The target is a polyketide cyclase from Planctomycetia, or possibly one domain of it.

Target sequence: MKYTVSILIDLPRAEMVELFDNPDNLPCWQRGLQSMQLISGKAGQPGARSRLVFQMGKRRIEMIETITKRNLPAEFDGTYEAAGVFNVVHNRFIAVSASQTRWESDVEFRFSGLFMRFIGLVMKSAFPKQSLQYMQDFKAFAEQGVDVRSL

Starting minibinder sequence: MTKEDFIEAGKDFYMNGEDPESFAAYLYEFYKFAYEELGRRAKTDPEAARKLDTFRDGKAQIDNPDNPNGTVTINGKTYTKQDAIIVLIIIAYD

Folding the sequences together gives this model.
């Protein structure tokens, strides 16, 4: 399953990317993030692997992030792996003007095992909406200082 | 029920967790809906007609009272009846 989402952020690209690249900011815009722990590699660098734990409704989901490309301020790529799910994300940051940046993400999900393939079917419309929600929450954080933990 | 109703119910089962009997009953209802919907599409869509042929072959095995081991073969692979129901739903909508 593949899709692209984008959002327009009313900040210069350098400022937007500085906020995006700071791991201390992640809980402010990634709803349900409970913890992030570096497992191996250098934090924020290609090859770095981190354990992320999310609370999504009643589900507690653990995933492994691997950073696969760091070419900031232009792009930042990662993979995310959980039981029966492999997710590839390519992030691009486009300076539309001196004061405005477009964040675009190309997203791919790969499901393994019969149950998770069925879940991929029923969740098909929910994944793009969730990706866009993270982008909207980042926009609110970056432009207005909104922290999703306070909502 | 519509396709969207079944999709939303499946999302709720995944997110909130429910007992195995309720999930199995949900899957069986979705499978029946998928068969009827695929049959309607097959009248004008050759790809849907090919999927319907596969679906009917699997369904005949699932519904067969003389199938003593409860196994179903779909596209050369063998499944339990419960797993075969999931496979046929995926085929109908993939």
């Amino acid at each position: 399953m593949k899709y692209t989402v984008s959002i327009l952020i009313d900040l210069p690209r350098a400022e937007m990317v500085e906020l995006f690249d700071n791991p201390d900011n992640l809980p402010c815009w990634q709803r349900g993030l409970q913890s992030m722990q570096l497992i191996s590699g250098k934090a924020g660098q290609p090859g770095a692997r981190s354990r992320l734990v999310f609370q999504m409704g009643k589900r507690r989901i653990e995933m492994i992030e691997t950073i696969t490309k760091r070419n900031l301020p232009a792009e930042f790529d990662g993979t995310y792996e959980a039981a029966g799910v492999f997710n590839v994300v390519h992030n691009r940051f486009i300076a539309v003007s001196a004061s405005q940046t477009r964040w675009e993400s190309d997203v791919e999900f790969r499901f393994s095992g019969l149950f998770m393939r069925f879940i991929g079917l029923v969740m098909k419309s929910a994944f793009p909406k969730q990706s866009l929600q993270y982008m909207q929450d980042f926009k609110a954080f970056a432009e207005q200082g909104v922290d999703v933990r306070s909502l | 029920m519509t396709k969207e109703d079944f999709i939303e119910a499946g999302k709720d089962f995944y997110m909130n967790g429910e007992d195995p009997e309720s999930f199995a009953a949900y899957l069986y209802e979705f499978y029946k809906f998928a068969y009827e919907e695929l049959g309607r599409r097959a009248k004008t869509d050759p790809e849907a007609a090919r999927k319907l042929d596969t679906f009917r072959d699997g369904k005949a095995q699932i519904d067969n009272p003389d199938n003593p081991n409860g196994t179903v073969t779909i596209n050369g692979k063998t499944y339990t009846k419960q797993d075969a129901i999931i496979v046929l739903i995926i085929i109908a909508y993939d």

All structures and effects on binding described here are computed, not measured.

The first mutant, Tyr14→Phe in the binder's helix 1, is predicted to bind more weakly than the starting design. Phenylalanine keeps the backbone hydrogen bond to target Arg59 and still packs against Arg59 and Ile119, but trades target Phe115 for Met123. The hydroxyl may help seat the ring, and tyrosine is retained.

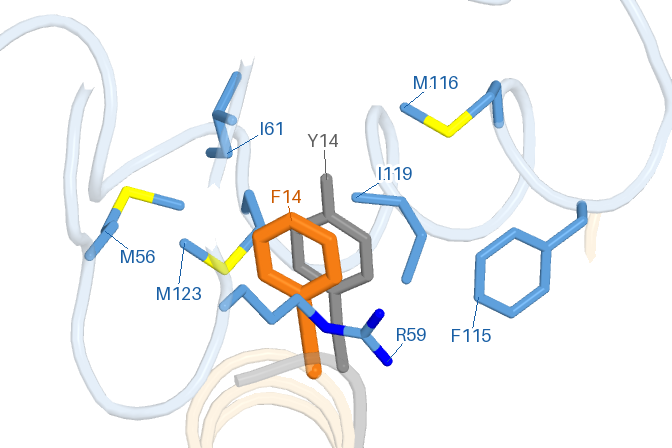
Tyr14→Phe near target Arg59, Phe115, Ile119 and Met123, with the old side chain in gray, the new one in orange and target residues in blue. These views use one predicted model apiece and draw its polar contacts as dashes; the text follows the consensus of the predictions, so the two can differ.

Tyr14→Ile + Asn16→Gln is predicted to impair binding severely. The swaps remove the ring that lies against target Arg59, Phe115 and Ile119 and lengthen a side chain that grazes Lys58. The complex cannot be modelled reliably, and the two effects cannot be separated.

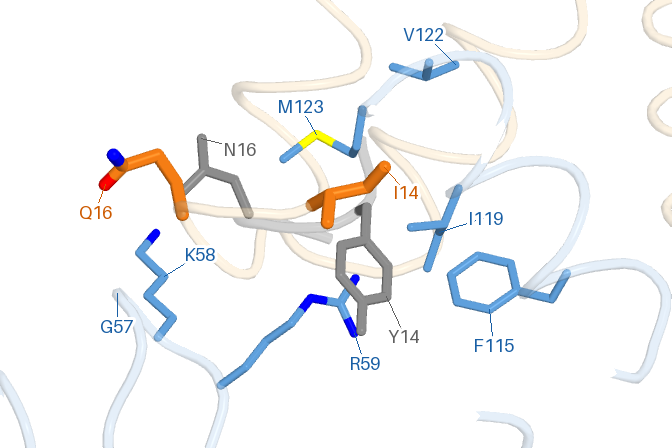
Tyr14→Ile + Asn16→Gln near target Lys58, Arg59, Phe115 and Ile119.

On its own, Asn16→Glu is predicted to be strongly deleterious, again leaving the binder's placement uncertain. Glutamate might seem a natural partner for target Lys58, and asparagine's faint contact there does not explain the loss. Both longer replacements occur in poor mutants, hinting that a short side chain matters.

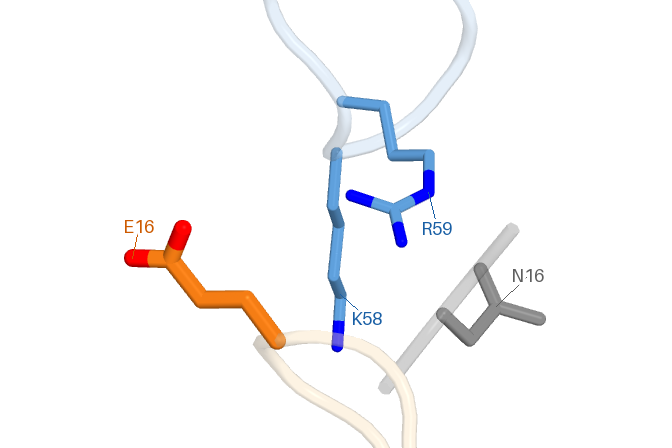
Asn16→Glu, overlaid on the earlier design's pose, beside target Lys58 and Arg59.

In helix 2, Tyr26→Phe is predicted to diminish binding. Tyrosine packs against target Phe118, whereas phenylalanine only brushes it. An aromatic ring alone apparently does not preserve this contact.

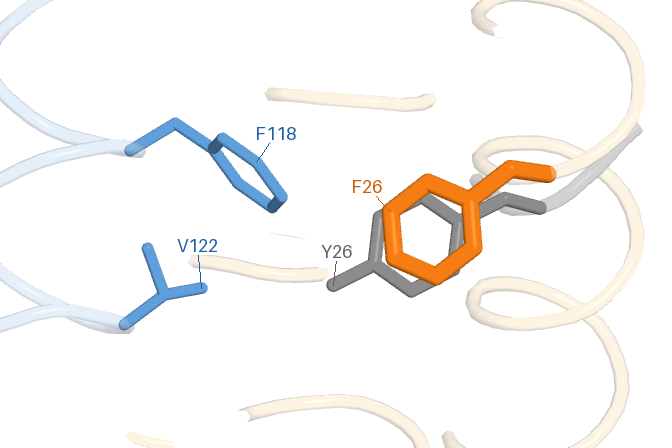
Tyr26→Phe beside target Phe118 and Val122.

Binding is also predicted to be weaker with Leu27→Lys. Leucine rests against target Phe118, but lysine finds no stable partner. Binder Ile90 loses Phe118 too, while binder Lys11 picks up target Ala126. A flexible, charged side chain probably disturbs the nonpolar pocket around Phe118. The starting design remains the best so far.

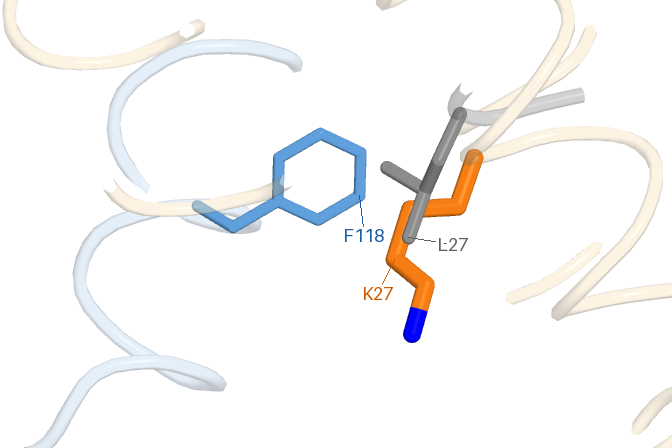
Leu27→Lys beside target Phe118.

The Ile7→Tyr mutant is predicted to bind more tightly. From helix 1, isoleucine packs only against target Val122, while tyrosine reaches Leu121 as well. The larger ring likely covers more of the target helix's hydrophobic face. This mutant becomes the best design so far, and later ones inherit Tyr7.

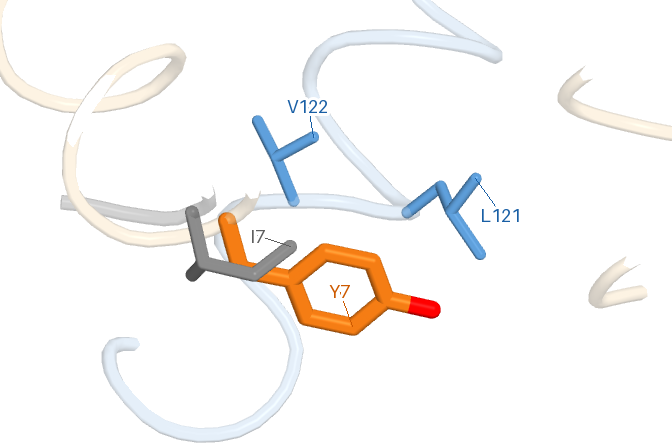
Ile7→Tyr beside target Leu121 and Val122.

Asp83→Ser + Ile90→Phe, both in helix 4, is predicted to impair binding. Phenylalanine keeps isoleucine's contacts with target Arg117 and Phe118 and adds Leu114 and Leu121. However, serine loses most of aspartate's packing on Leu114, and binder Tyr93 no longer rests on Leu121. The ring may displace its neighbor, though either swap could be responsible.

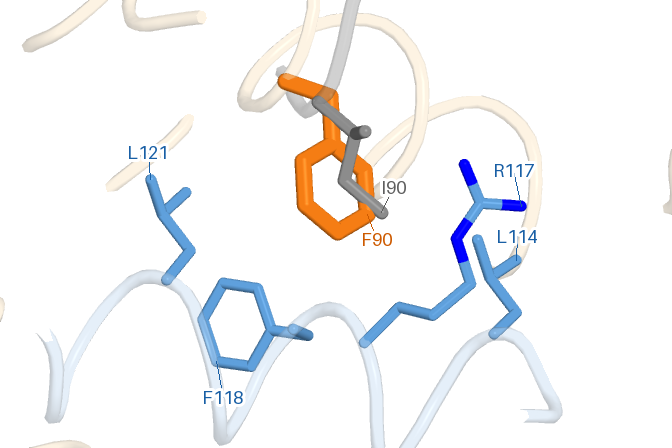
Ile90→Phe among target Leu114, Arg117, Phe118 and Leu121.

Phe30→Tyr is predicted to diminish binding sharply. This helix 2 ring stays against target Phe118 and gains Val122, but binder Tyr7 loses target Leu121. That exchange hardly accounts for so large an effect. One possibility is that the added hydroxyl is buried without a hydrogen-bonding partner.

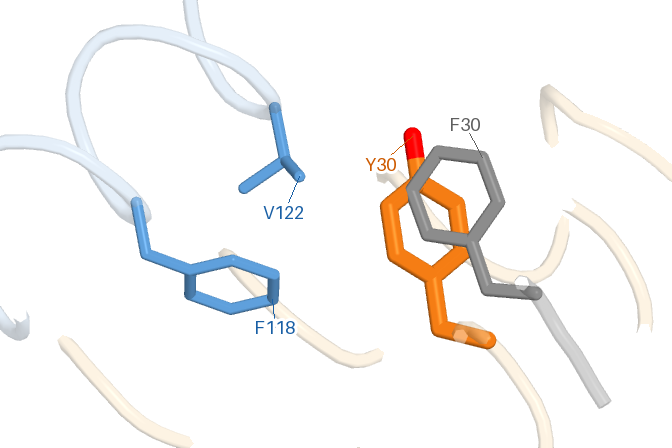
Phe30→Tyr beside target Phe118 and Val122.

For Ile90→Arg, the prediction is much weaker binding, with no dependable model of the complex. Isoleucine packs against target Arg117 and Phe118, so arginine would bring positive charge next to both a like charge and a hydrophobic ring. Together with the Phe90 mutant, this suggests that a compact, nonpolar residue fits best.

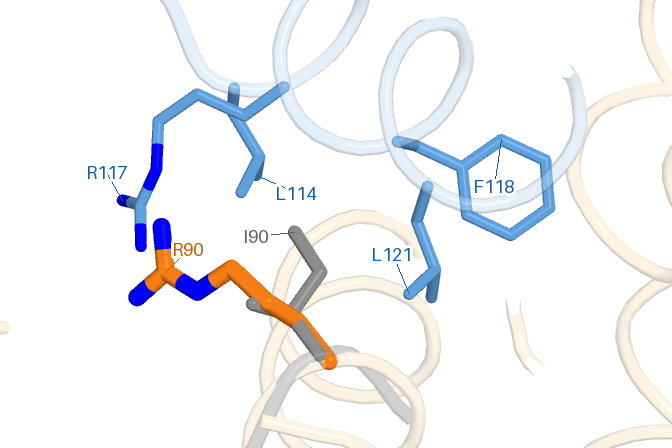
Ile90→Arg, overlaid on the earlier design's pose, near target Arg117 and Phe118.

Met15→Phe, in helix 1, is predicted to boost binding. In the best design so far, methionine only skims target Met56, Lys58, Arg59 and Met123. Phenylalanine packs against both methionines, and its backbone hydrogen-bonds to the backbones of Lys58 and Arg59, although binder Tyr14 gives up a contact with Met123. The rigid ring plausibly bridges the target's strand and helix, steadying the main chain. Phe15 is carried forward with Tyr7.

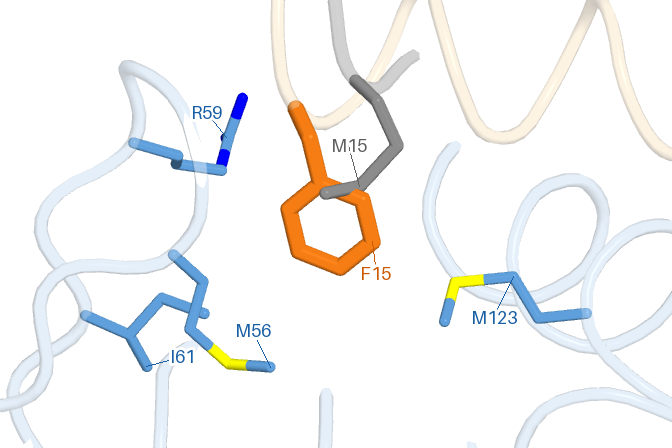
Met15→Phe among target Met56, Arg59, Ile61 and Met123.

Near the end of helix 4, Tyr93→Trp is predicted to be deleterious. Both rings pack against target Leu121, so the extra bulk brings no new partner. The contacts do not explain the decline.

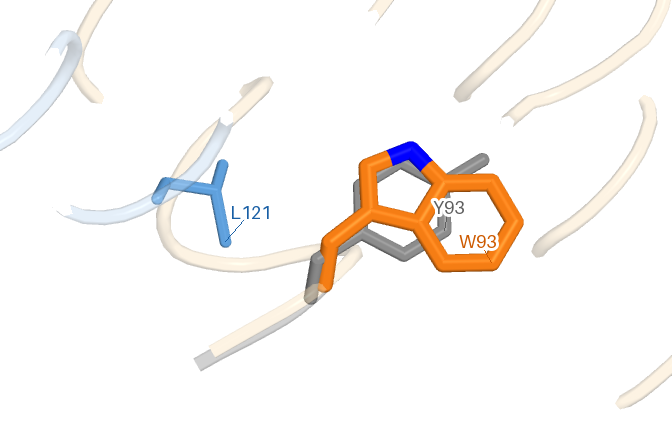
Tyr93→Trp beside target Leu121.

Val87→Ala is predicted to be roughly neutral. The smaller helix 4 side chain nearly loses target Leu114, but binder Tyr79 now packs there, and binder Glu18 meets target Lys58. These gains may offset the loss. The best design so far keeps valine.

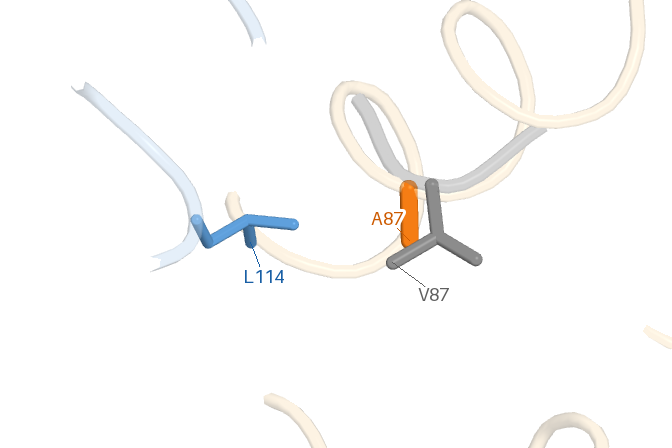
Val87→Ala beside target Leu114.

The double mutant Phe15→Met + Tyr93→Gln is predicted to bind more weakly. Methionine retains target Met56 but loses Met123 and the backbone hydrogen bonds to Lys58 and Arg59, while binder Tyr14 returns to Met123. Glutamine still packs against target Leu121. The decline agrees with the earlier gain from Phe15, although Gln93 may contribute.

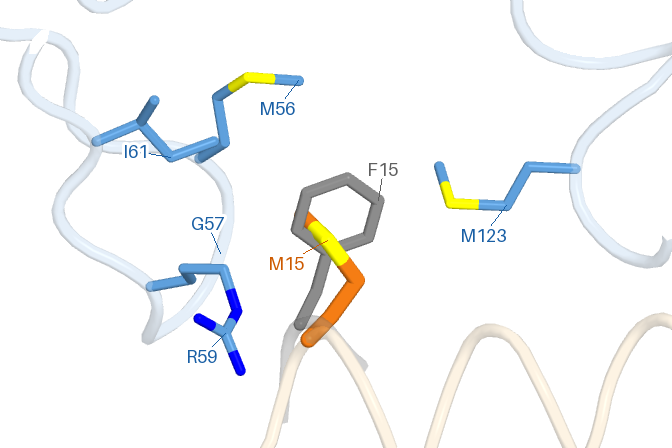
Phe15→Met among target Met56, Arg59, Ile61 and Met123.

Lys11→Arg + Glu18→Asn is predicted to improve binding. Lysine packs against target Met123, whereas arginine extends from helix 1 across Val122, Met123 and Ala126 and hydrogen-bonds to the Val122 backbone. Binder position 18, in a loop, has no consistent target contact before or after. Arginine's long chain and hydrogen-donating tip offer the likelier explanation, but neither swap is tested alone. Both join the best design so far.

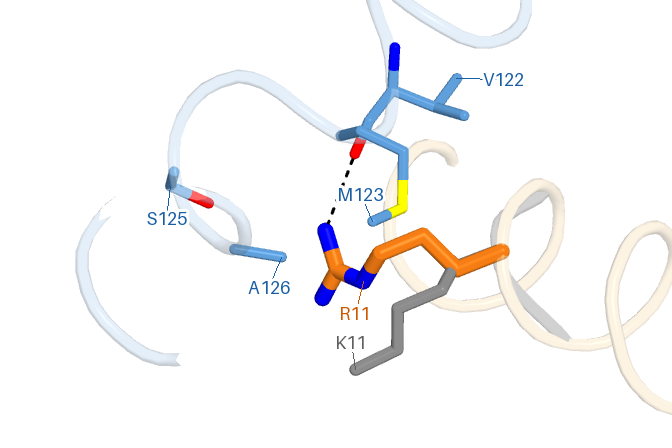
Lys11→Arg beside target Val122, Met123, Ser125 and Ala126.

Tyr14→His + Asp94→Arg is predicted to diminish binding. Histidine preserves the backbone hydrogen bond to target Arg59 and the packing on Arg59 and Ile119, but loses Phe115 and Met116. At the binder's C-terminus, an aspartate that lightly touches target Arg117 gives way to a like charge. Reduced packing and repulsion could both contribute.

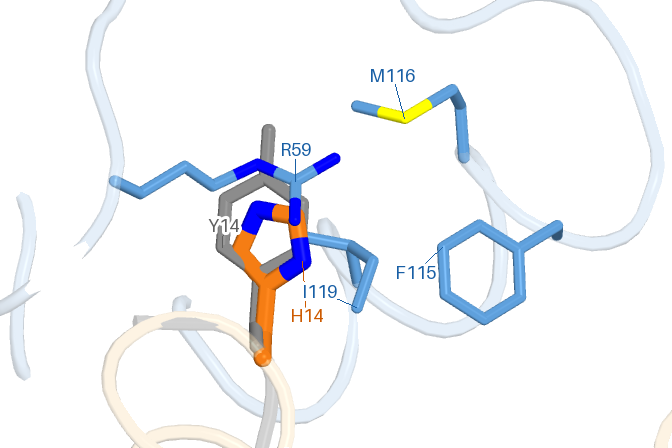
Tyr14→His near target Arg59, Phe115, Met116 and Ile119.

Tyr26→Arg is predicted to be highly deleterious, and no trustworthy bound arrangement emerges. The swap replaces a ring lying against target Phe118 with a flexible, charged chain. Since phenylalanine also falls short here, both tyrosine's ring and its hydroxyl seem to matter.

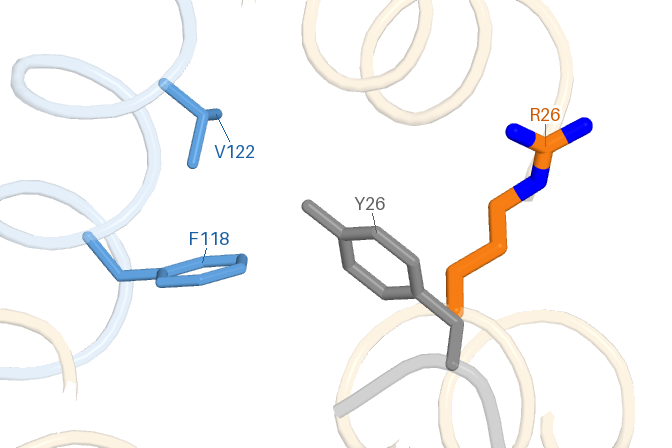
Tyr26→Arg near target Phe118 and Val122.

The best design overall carries Ile7→Tyr + Lys11→Arg + Met15→Phe + Glu18→Asn. It is predicted to bind far more tightly than the starting design, and its interface is modelled with confidence. In that model, binder Glu4 also hydrogen-bonds to target Ser125, and binder Asn16 to the backbone of target Lys58.

Final sequence: MTKEDFYEAGRDFYFNGNDPESFAAYLYEFYKFAYEELGRRAKTDPEAARKLDTFRDGKAQIDNPDNPNGTVTINGKTYTKQDAIIVLIIIAYD

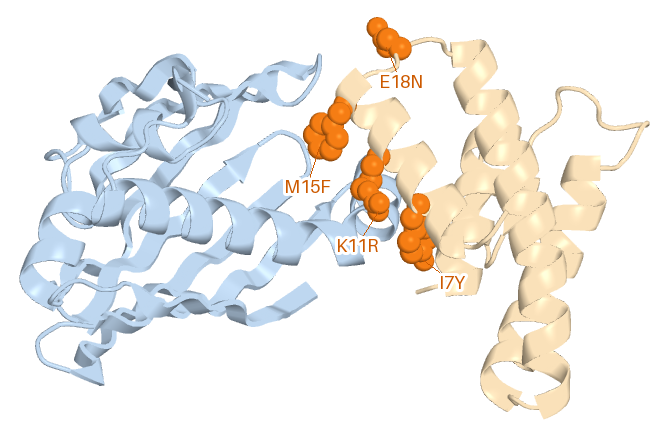
The final complex, with the target in pale blue, the binder in pale orange and side chains that differ from the start as orange spheres.

Against this target, the predictions favor a largely hydrophobic grip on the helical stretch from Leu114 to Ala126. Target Phe118 is its center, enclosed by binder Phe23, Tyr26, Leu27, Phe30, Ile86, Ile89 and Ile90. Where tested, this pocket prefers its original residues: tyrosine at 26, leucine at 27, phenylalanine at 30 and a compact aliphatic side chain at 90. At its edges, binder Asp83 and Val87 meet target Leu114, with alanine tolerated at 87, and binder Tyr93 covers target Leu121.

The predicted gains center on the binder's helix 1. It favors tyrosine at 7 for target Leu121 and Val122, phenylalanine at 15 between target Met56 and Met123, and probably arginine at 11 to reach the target's Val122 backbone. Binder Tyr14 and Asn16 are best kept beside target Lys58 and Arg59. The predictions argue against positive charge around target Phe118, and possibly near Arg117, against a hydroxyl at binder position 30, and against extra bulk that finds no new partner or displaces a neighbor.